The target is a MerR family transcriptional regulator from Rhodoblastus, possibly a single domain of it.

Target sequence: MQSRTFILQARIEAEELEQWCAEGWLLPCATESGREFSDIDLARAHFIRDLLALGVNREGVPIVLDLVDQIHGLRRMTRDLMEAVKALQEERDAK

Starting nanobody, numbered sequentially along the chain: EVQLVESGGGLVQPGGSLRLSCVGSGRFFRLASVGWYRQAPGQEPEFLARIILNGTAEYADSVKGRFTISRDLAKSTVYLQMDYLKPEDTAVYYCNAISYFDLEVAWGQGTQVTVSS

Modelled complex:
Amino acid sequence: MQSRTFILQARIEAEELEQWCAEGWLLPCATESGREFSDIDLARAHFIRDLLALGVNREGVPIVLDLVDQIHGLRRMTRDLMEAVKALQEERDAK
Amino acid sequence: EVQLVESGGGLVQPGGSLRLSCVGSGRFFRLASVGWYRQAPGQEPEFLARIILNGTAEYADSVKGRFTISRDLAKSTVYLQMDYLKPEDTAVYYCNAISYFDLEVAWGQGTQVTVSS
Repeated sequence: MQSRTFILQARIEAEELEQWCAEGWLLPCATESGREFSDIDLARAHFIRDLLALGVNREGVPIVLDLVDQIHGLRRMTRDLMEAVKALQEERDAK
Repeated sequence: EVQLVESGGGLVQPGGSLRLSCVGSGRFFRLASVGWYRQAPGQEPEFLARIILNGTAEYADSVKGRFTISRDLAKSTVYLQMDYLKPEDTAVYYCNAISYFDLEVAWGQGTQVTVSS
């Protein structure tokens, strides 16, 4: 989705969108037609609003985002390893 | 995967009340933000209310004072209490759960609310 639609769905101001992108809190995909925001970007924007509402300060927001992003990476890695283990078991069972 | 099921819709007279329920499964408890939207025929979905991690509620101006969002974490349920209903509130009502922890945006199937004399 484009910036105008994203602002409405994330319930943020245009100034906040620019500030959060400039600070790296939001990382939309750049395309020839401008910035494109996914459902995951929307979830991230809502999460930032939640952190601020909880009283996390500006220095804390990127730390929490980085920790959650690392959790996502570890989950992906675990899933990939589980798929590899299943494939090896299926090869053994086919013998 | 998160599955959301709405219930509590129906036919009500103007000035009446309804309470909608959104029951989540799976990852509903993992700090999801849950909201209610509605869509009338030929219209885009309209935001109504949202409840976030710390229990803080947000409302669209169009429903402030008439609608109340609440949650019961033990039952994995979010409620929308709708009072002083008007014919203009007639729509399909959807719940939506957003979780950055689970990288998910999930919608329920919708429940019809009809306000008619």

Every structure and every verdict on binding here comes from computation, not from experiment.

## I52M

Ile52, in the binder's CDR2, rests against the target's Asp50. What happens when it becomes methionine?

I52M is superior by the score and becomes the working design. Met52 reaches target Arg49 as well as Asp50. Next door, the binder's Leu53 gains a backbone hydrogen bond to Asp50, and its Asn54 gains one to the backbone of target Ala53. The longer, more flexible side chain probably helps the whole loop settle.

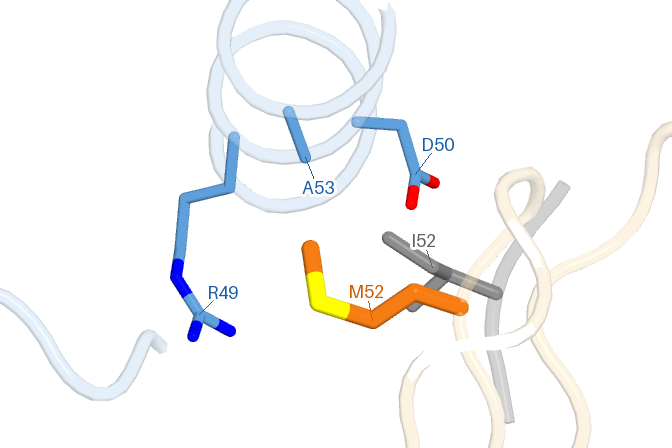
I52M beside target Arg49, Asp50 and Ala53, with the old side chain gray, the new one orange and target residues blue. The close-ups each come from a single predicted structure, whose polar contacts are dashed; the text goes by what most predictions agree on, which may be fewer bonds.

## F101L+D102Y

In CDR3, Phe101 contacts target Val68 and hydrogen-bonds through its backbone to His72 and Arg75, while Asp102 only grazes Arg75. How does F101L+D102Y fare?

The pair is computed to be unfavorable. Yet Leu101 keeps those contacts and adds target Phe47, and Tyr102 lies against Arg75. The contacts do not explain the result, and neither mutation can be blamed alone.

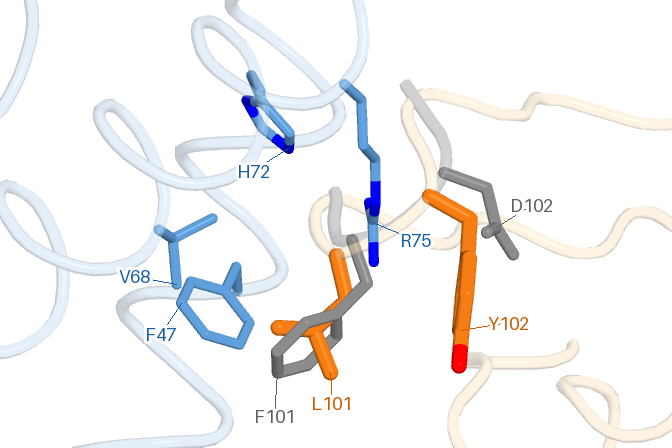
F101L+D102Y with target Phe47, Val68, His72 and Arg75.

## L53F

The binder's Leu53 leans on target Asp50 and hydrogen-bonds to it through the backbone. What does an aromatic ring do here?

L53F brings a predicted loss. Phe53 touches target Asp50 and Leu54, but the hydrogen bond disappears, and the binder's Met52 loses Arg49. The ring may nudge CDR2 out of position.

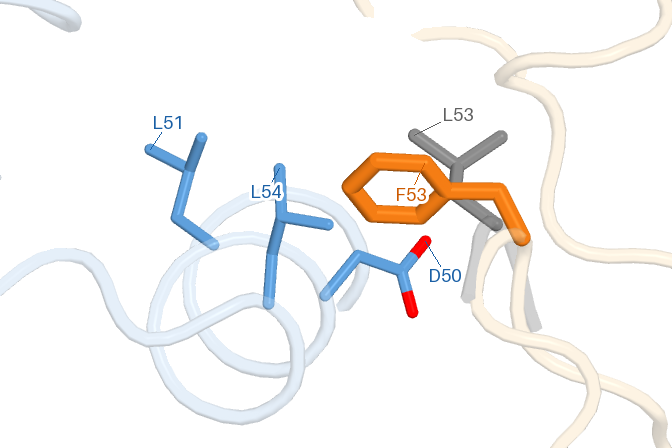
L53F with target Asp50, Leu51 and Leu54.

## F28I+Y59F

Phe28 in CDR1 brushes target Arg75, and Tyr59 in CDR2 brushes target Arg11. Does F28I+Y59F make a difference?

The score is essentially unchanged, so the working design stays. Ile28 has no lasting contact, and Phe59 remains at the fringe of Arg11. Both positions seem peripheral in this design.

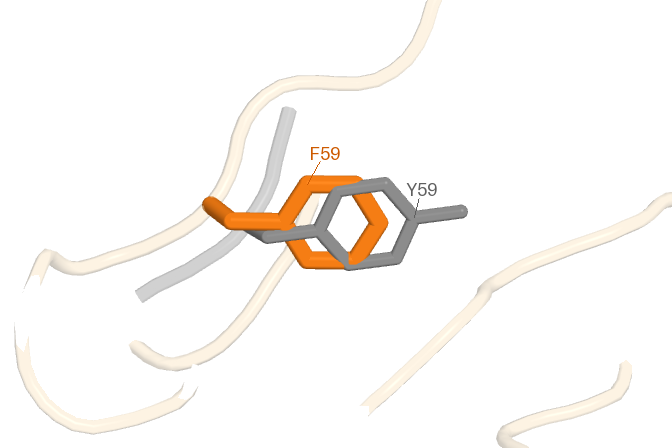
Y59F, with no target residue near enough to draw.

## F101D

The binder's Phe101 sits on target Val68, its backbone bonded to His72 and Arg75. Which is worth more here, a ring or a negative charge?

F101D is inferior by the score. Asp101 forms a salt bridge with Arg75 but gives up Val68 and the bond to His72. The binder's Tyr100 also shifts, trading contacts with target Ala43 and Arg44 for His46 and Asp50. One salt bridge apparently cannot repay the lost nonpolar packing and the rearrangement.

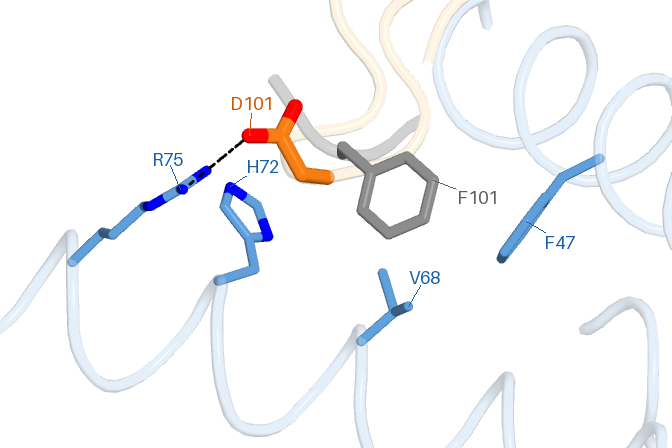
F101D with target Phe47, Val68, His72 and Arg75.

## I98P+F101W

Ile98 in CDR3 lies against target Ala43 and His46, and Phe101 against Val68. What comes of I98P+F101W?

This mutant is computed to be favorable and takes over as the working design. Pro98 keeps both contacts. Trp101 covers target Phe47 and Val68, retaining the backbone bond to Arg75 but not to His72, and the binder's Val105 picks up target Leu42. Proline may stiffen the loop while tryptophan covers more nonpolar surface, but their contributions cannot be separated.

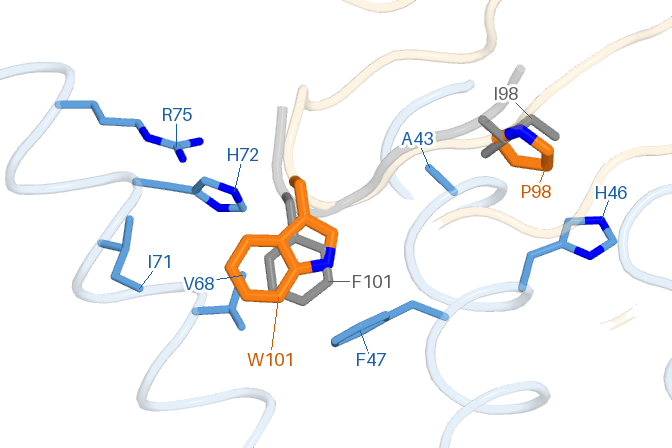
I98P+F101W with target Ala43, His46, Phe47, Val68 and Arg75 among the residues drawn.

## R50T

The binder's Arg50 touches target His46 and sits near the like charge of target Arg49. What follows from shrinking it to threonine?

R50T scores about level and is not kept. Thr50 merely skims target Arg11. Relief from repulsion may offset the lost packing, or neither may matter much.

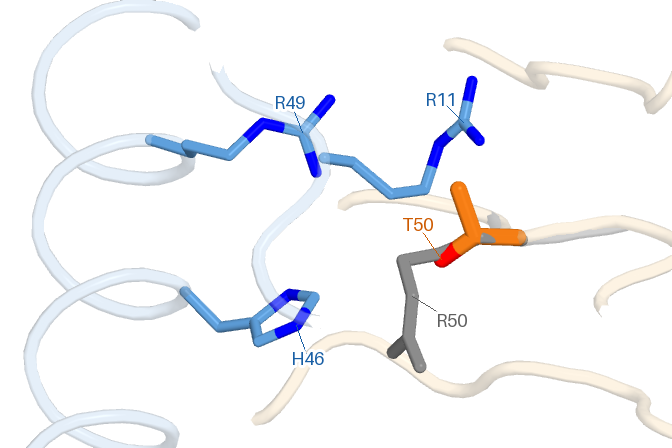
R50T with target Arg11, His46 and Arg49.

## E58Q

Glu58 in CDR2 forms salt bridges with target Arg11 and Arg49. Can glutamine, similar in shape but neutral, stand in?

E58Q produces a large predicted loss. Both bridges vanish, and Gln58 hardly reaches Arg49. Since the size is nearly the same, the negative charge is probably what these arginines need.

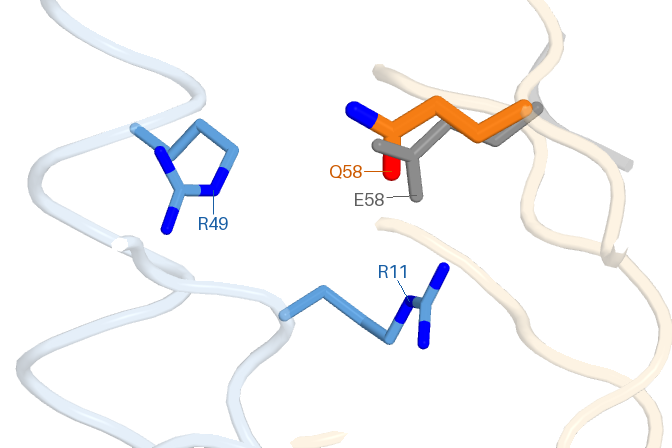
E58Q with target Arg11 and Arg49.

## L53R+E58V

The binder's Leu53 contacts target Asp50 and Leu54, while its Glu58 pairs with Arg11 and Arg49. Where does L53R+E58V lead?

The mutant is far inferior by the score, and no reliable binding pose emerges. Losing the charge at 58 could be enough, so this says little about Arg53 itself.

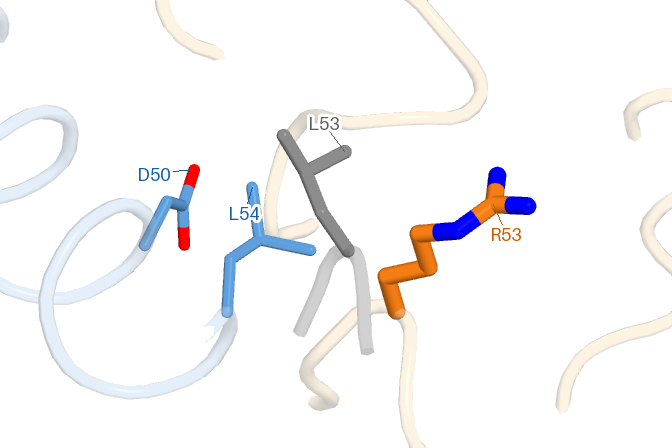
L53R, one of the two mutations, with target Asp50 and Leu54.

## N54L

The binder's Asn54 rests on target Ala53 and hydrogen-bonds to its backbone. How does a nonpolar side chain of similar size compare?

N54L is computed to be strongly unfavorable. The new leucine touches the target's Leu54 but cannot make that bond. The binder's Met52 also loses Arg49 and Asp50, and its Leu53 loses the bond to Asp50. The asparagine amide likely anchors this stretch of CDR2.

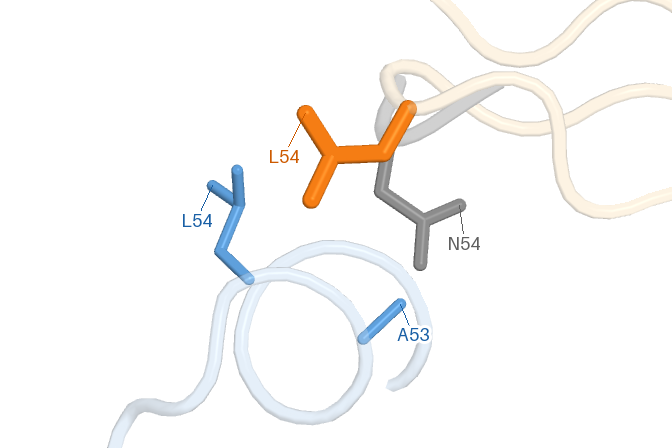
N54L with target Ala53 and Leu54.

## V105I

Val105 in CDR3 nestles against target Asp39 and Leu42. Does one more carbon matter?

V105I is neutral by the score, and valine stays. Ile105 has the same two partners, which suggests that either branched aliphatic side chain fits.

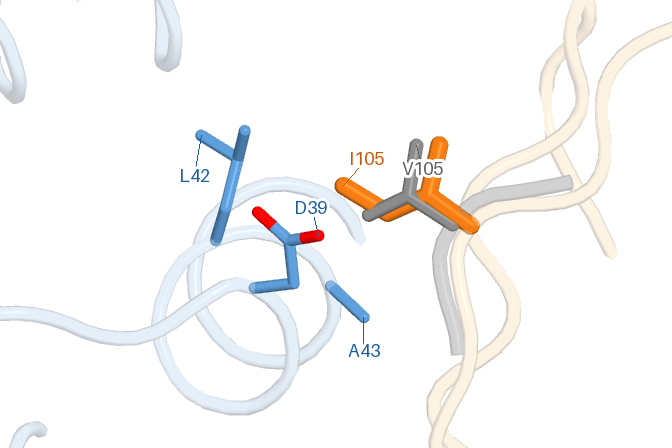
V105I with target Asp39, Leu42 and Ala43.

## V105H

And what if the binder's Val105, on target Asp39 and Leu42, becomes histidine?

The predicted loss for V105H is large. His105 leaves Asp39 and only grazes Leu42. A flat, polar ring seems unable to sit where valine and isoleucine do.

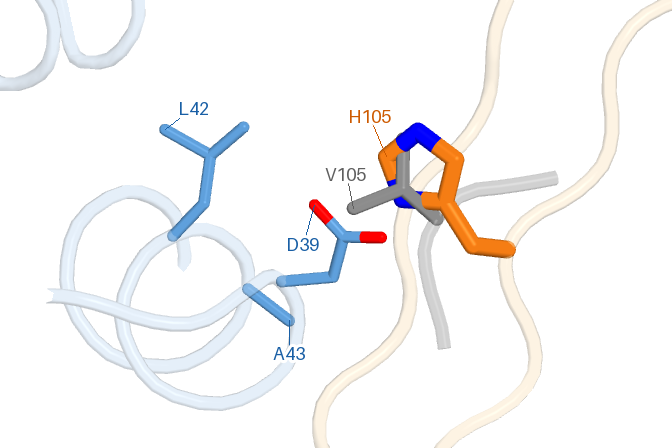
V105H with target Asp39, Leu42 and Ala43.

## P98E

The binder's Pro98 lies on target Ala43 and His46. How does glutamate do beside that histidine?

By the score, P98E is far inferior. Glu98 keeps Ala43 and hydrogen-bonds to His46, but the binder's Val105 loses Leu42 and its Leu53 loses the bond to Asp50. A charge probably fits poorly in a spot that accepts isoleucine and proline, and the loop may be looser too.

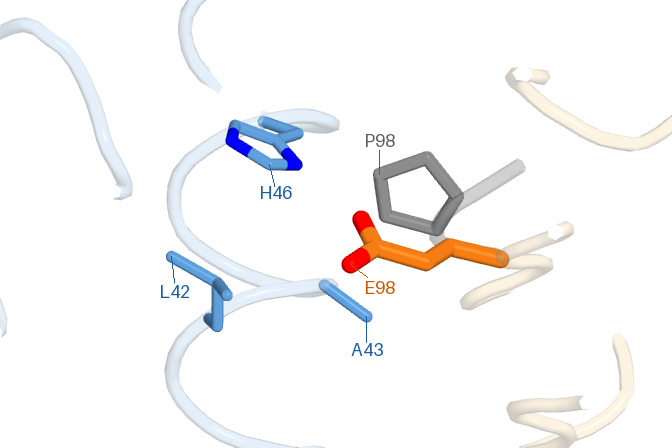
P98E with target Leu42, Ala43 and His46.

## E58S

Can a small hydroxyl side chain replace the binder's Glu58 between target Arg11 and Arg49?

E58S is computed to be highly unfavorable. Ser58 holds no persistent contact, and the binder's Met52 slips off Asp50. As with glutamine, the missing charge is the likely cause.

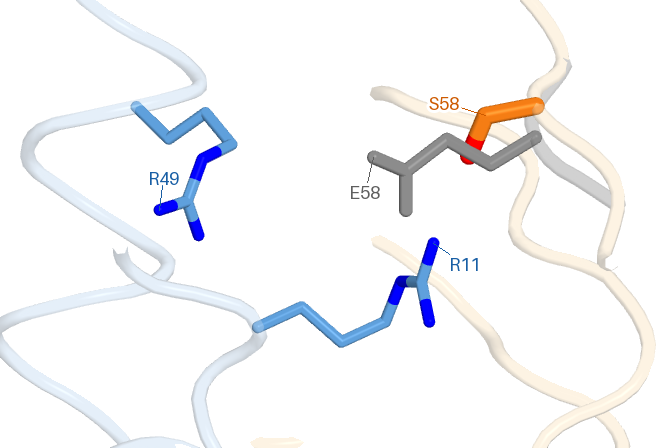
E58S with target Arg11 and Arg49.

## E104I

Glu104 in CDR3 makes only glancing contact with target Ala43. What does isoleucine change?

E104I yields a predicted gain and joins the working design. Ile104 is just as marginal to Ala43, so the contacts offer no explanation. Removing an acid near the target's Asp39 region or altering the loop's shape might help, but both are conjecture.

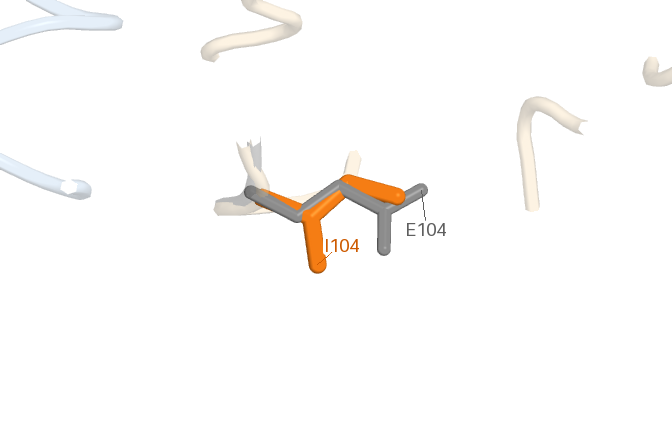
E104I, with no target residue near enough to draw.

## S33R+E58Q

Ser33 in CDR1 skims target His46 and Asp50, and the binder's Glu58 bridges Arg11 and Arg49. What is the net effect of S33R+E58Q?

It is a large predicted loss, with no trustworthy pose to inspect. E58Q was already very costly alone. Arg33 does not rescue it, and its own effect remains unknown.

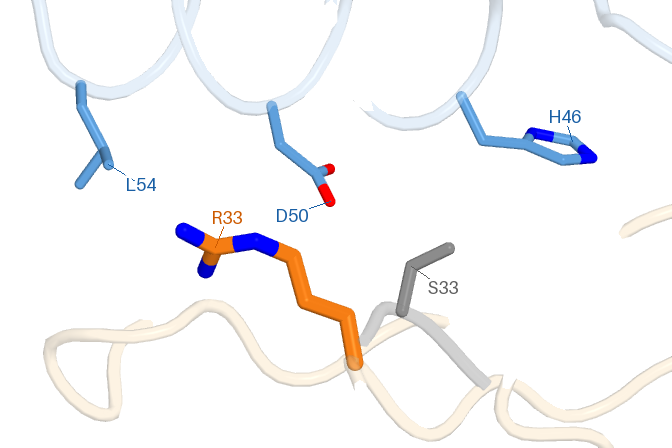
S33R, one of the two mutations, with target His46, Asp50 and Leu54.

## R50E+Y100W

The binder's Arg50 touches target His46. Its Tyr100 sits among target Ala43, Arg44, Phe47, Val68 and His72, with hydrogen bonds to Arg44, Asp69 and, through its backbone, His72. How does R50E+Y100W turn out?

The mutant is far inferior by the score. Glu50 gains salt bridges to Arg11 and Arg49, and Trp100 adds target Ile40, but the bonds to Arg44 and Asp69 are gone, as is the contact that the binder's Phe28 now makes with Arg75. Losing the tyrosine hydroxyl is a plausible cause, though crowding a second acid near Glu58 could also contribute.

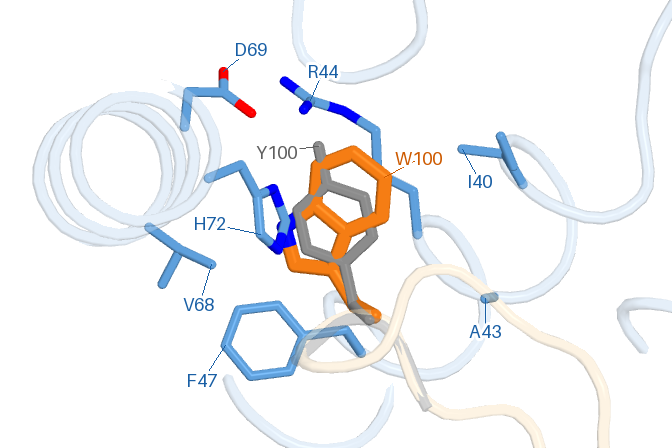
Y100W with target Arg44, Phe47, Val68, Asp69 and His72 among the residues drawn.

## What the target asks of a binder

The best design carries I52M+I98P+F101W+E104I and is far superior to the start by the score, with a confidently predicted interface.

Final sequence: EVQLVESGGGLVQPGGSLRLSCVGSGRFFRLASVGWYRQAPGQEPEFLARIMLNGTAEYADSVKGRFTISRDLAKSTVYLQMDYLKPEDTAVYYCNAPSYWDLIVAWGQGTQVTVSS

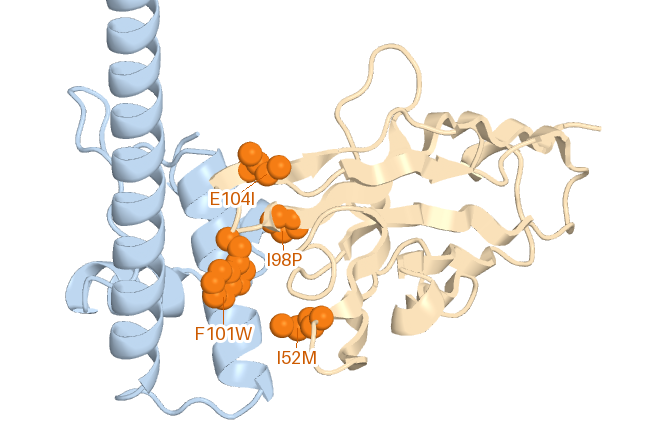
The final complex, with the target pale blue, the binder pale orange and the side chains that differ from the start as orange spheres.

In CDR2, the predictions favor glutamate at 58 to pair with target Arg11 and Arg49; every mutant lacking it does far worse. They also favor flexible methionine at 52 across Arg49 and Asp50, leucine over phenylalanine at 53, and asparagine at 54 to bond with the backbone of target Ala53.

In CDR3, they favor keeping Tyr100, which combines broad packing with hydrogen bonds to target Arg44 and Asp69, although it is never mutated alone. Around it, nonpolar side chains are preferred: proline at 98 on Ala43 and His46 together with tryptophan at 101 on Phe47 and Val68, and valine or isoleucine at 105 on Asp39 and Leu42. The untested Leu103 covers target Ile40 and His72, and isoleucine at 104 helps for unclear reasons. Binder positions 28, 50 and 59 tolerate at least some change.

The predictions argue against acids at 98 or 101, histidine at 105, and trading the hydrogen bonds of CDR2 for extra nonpolar contact. A new salt bridge or hydrogen bond is worth little in these models if it unseats the contacts around it.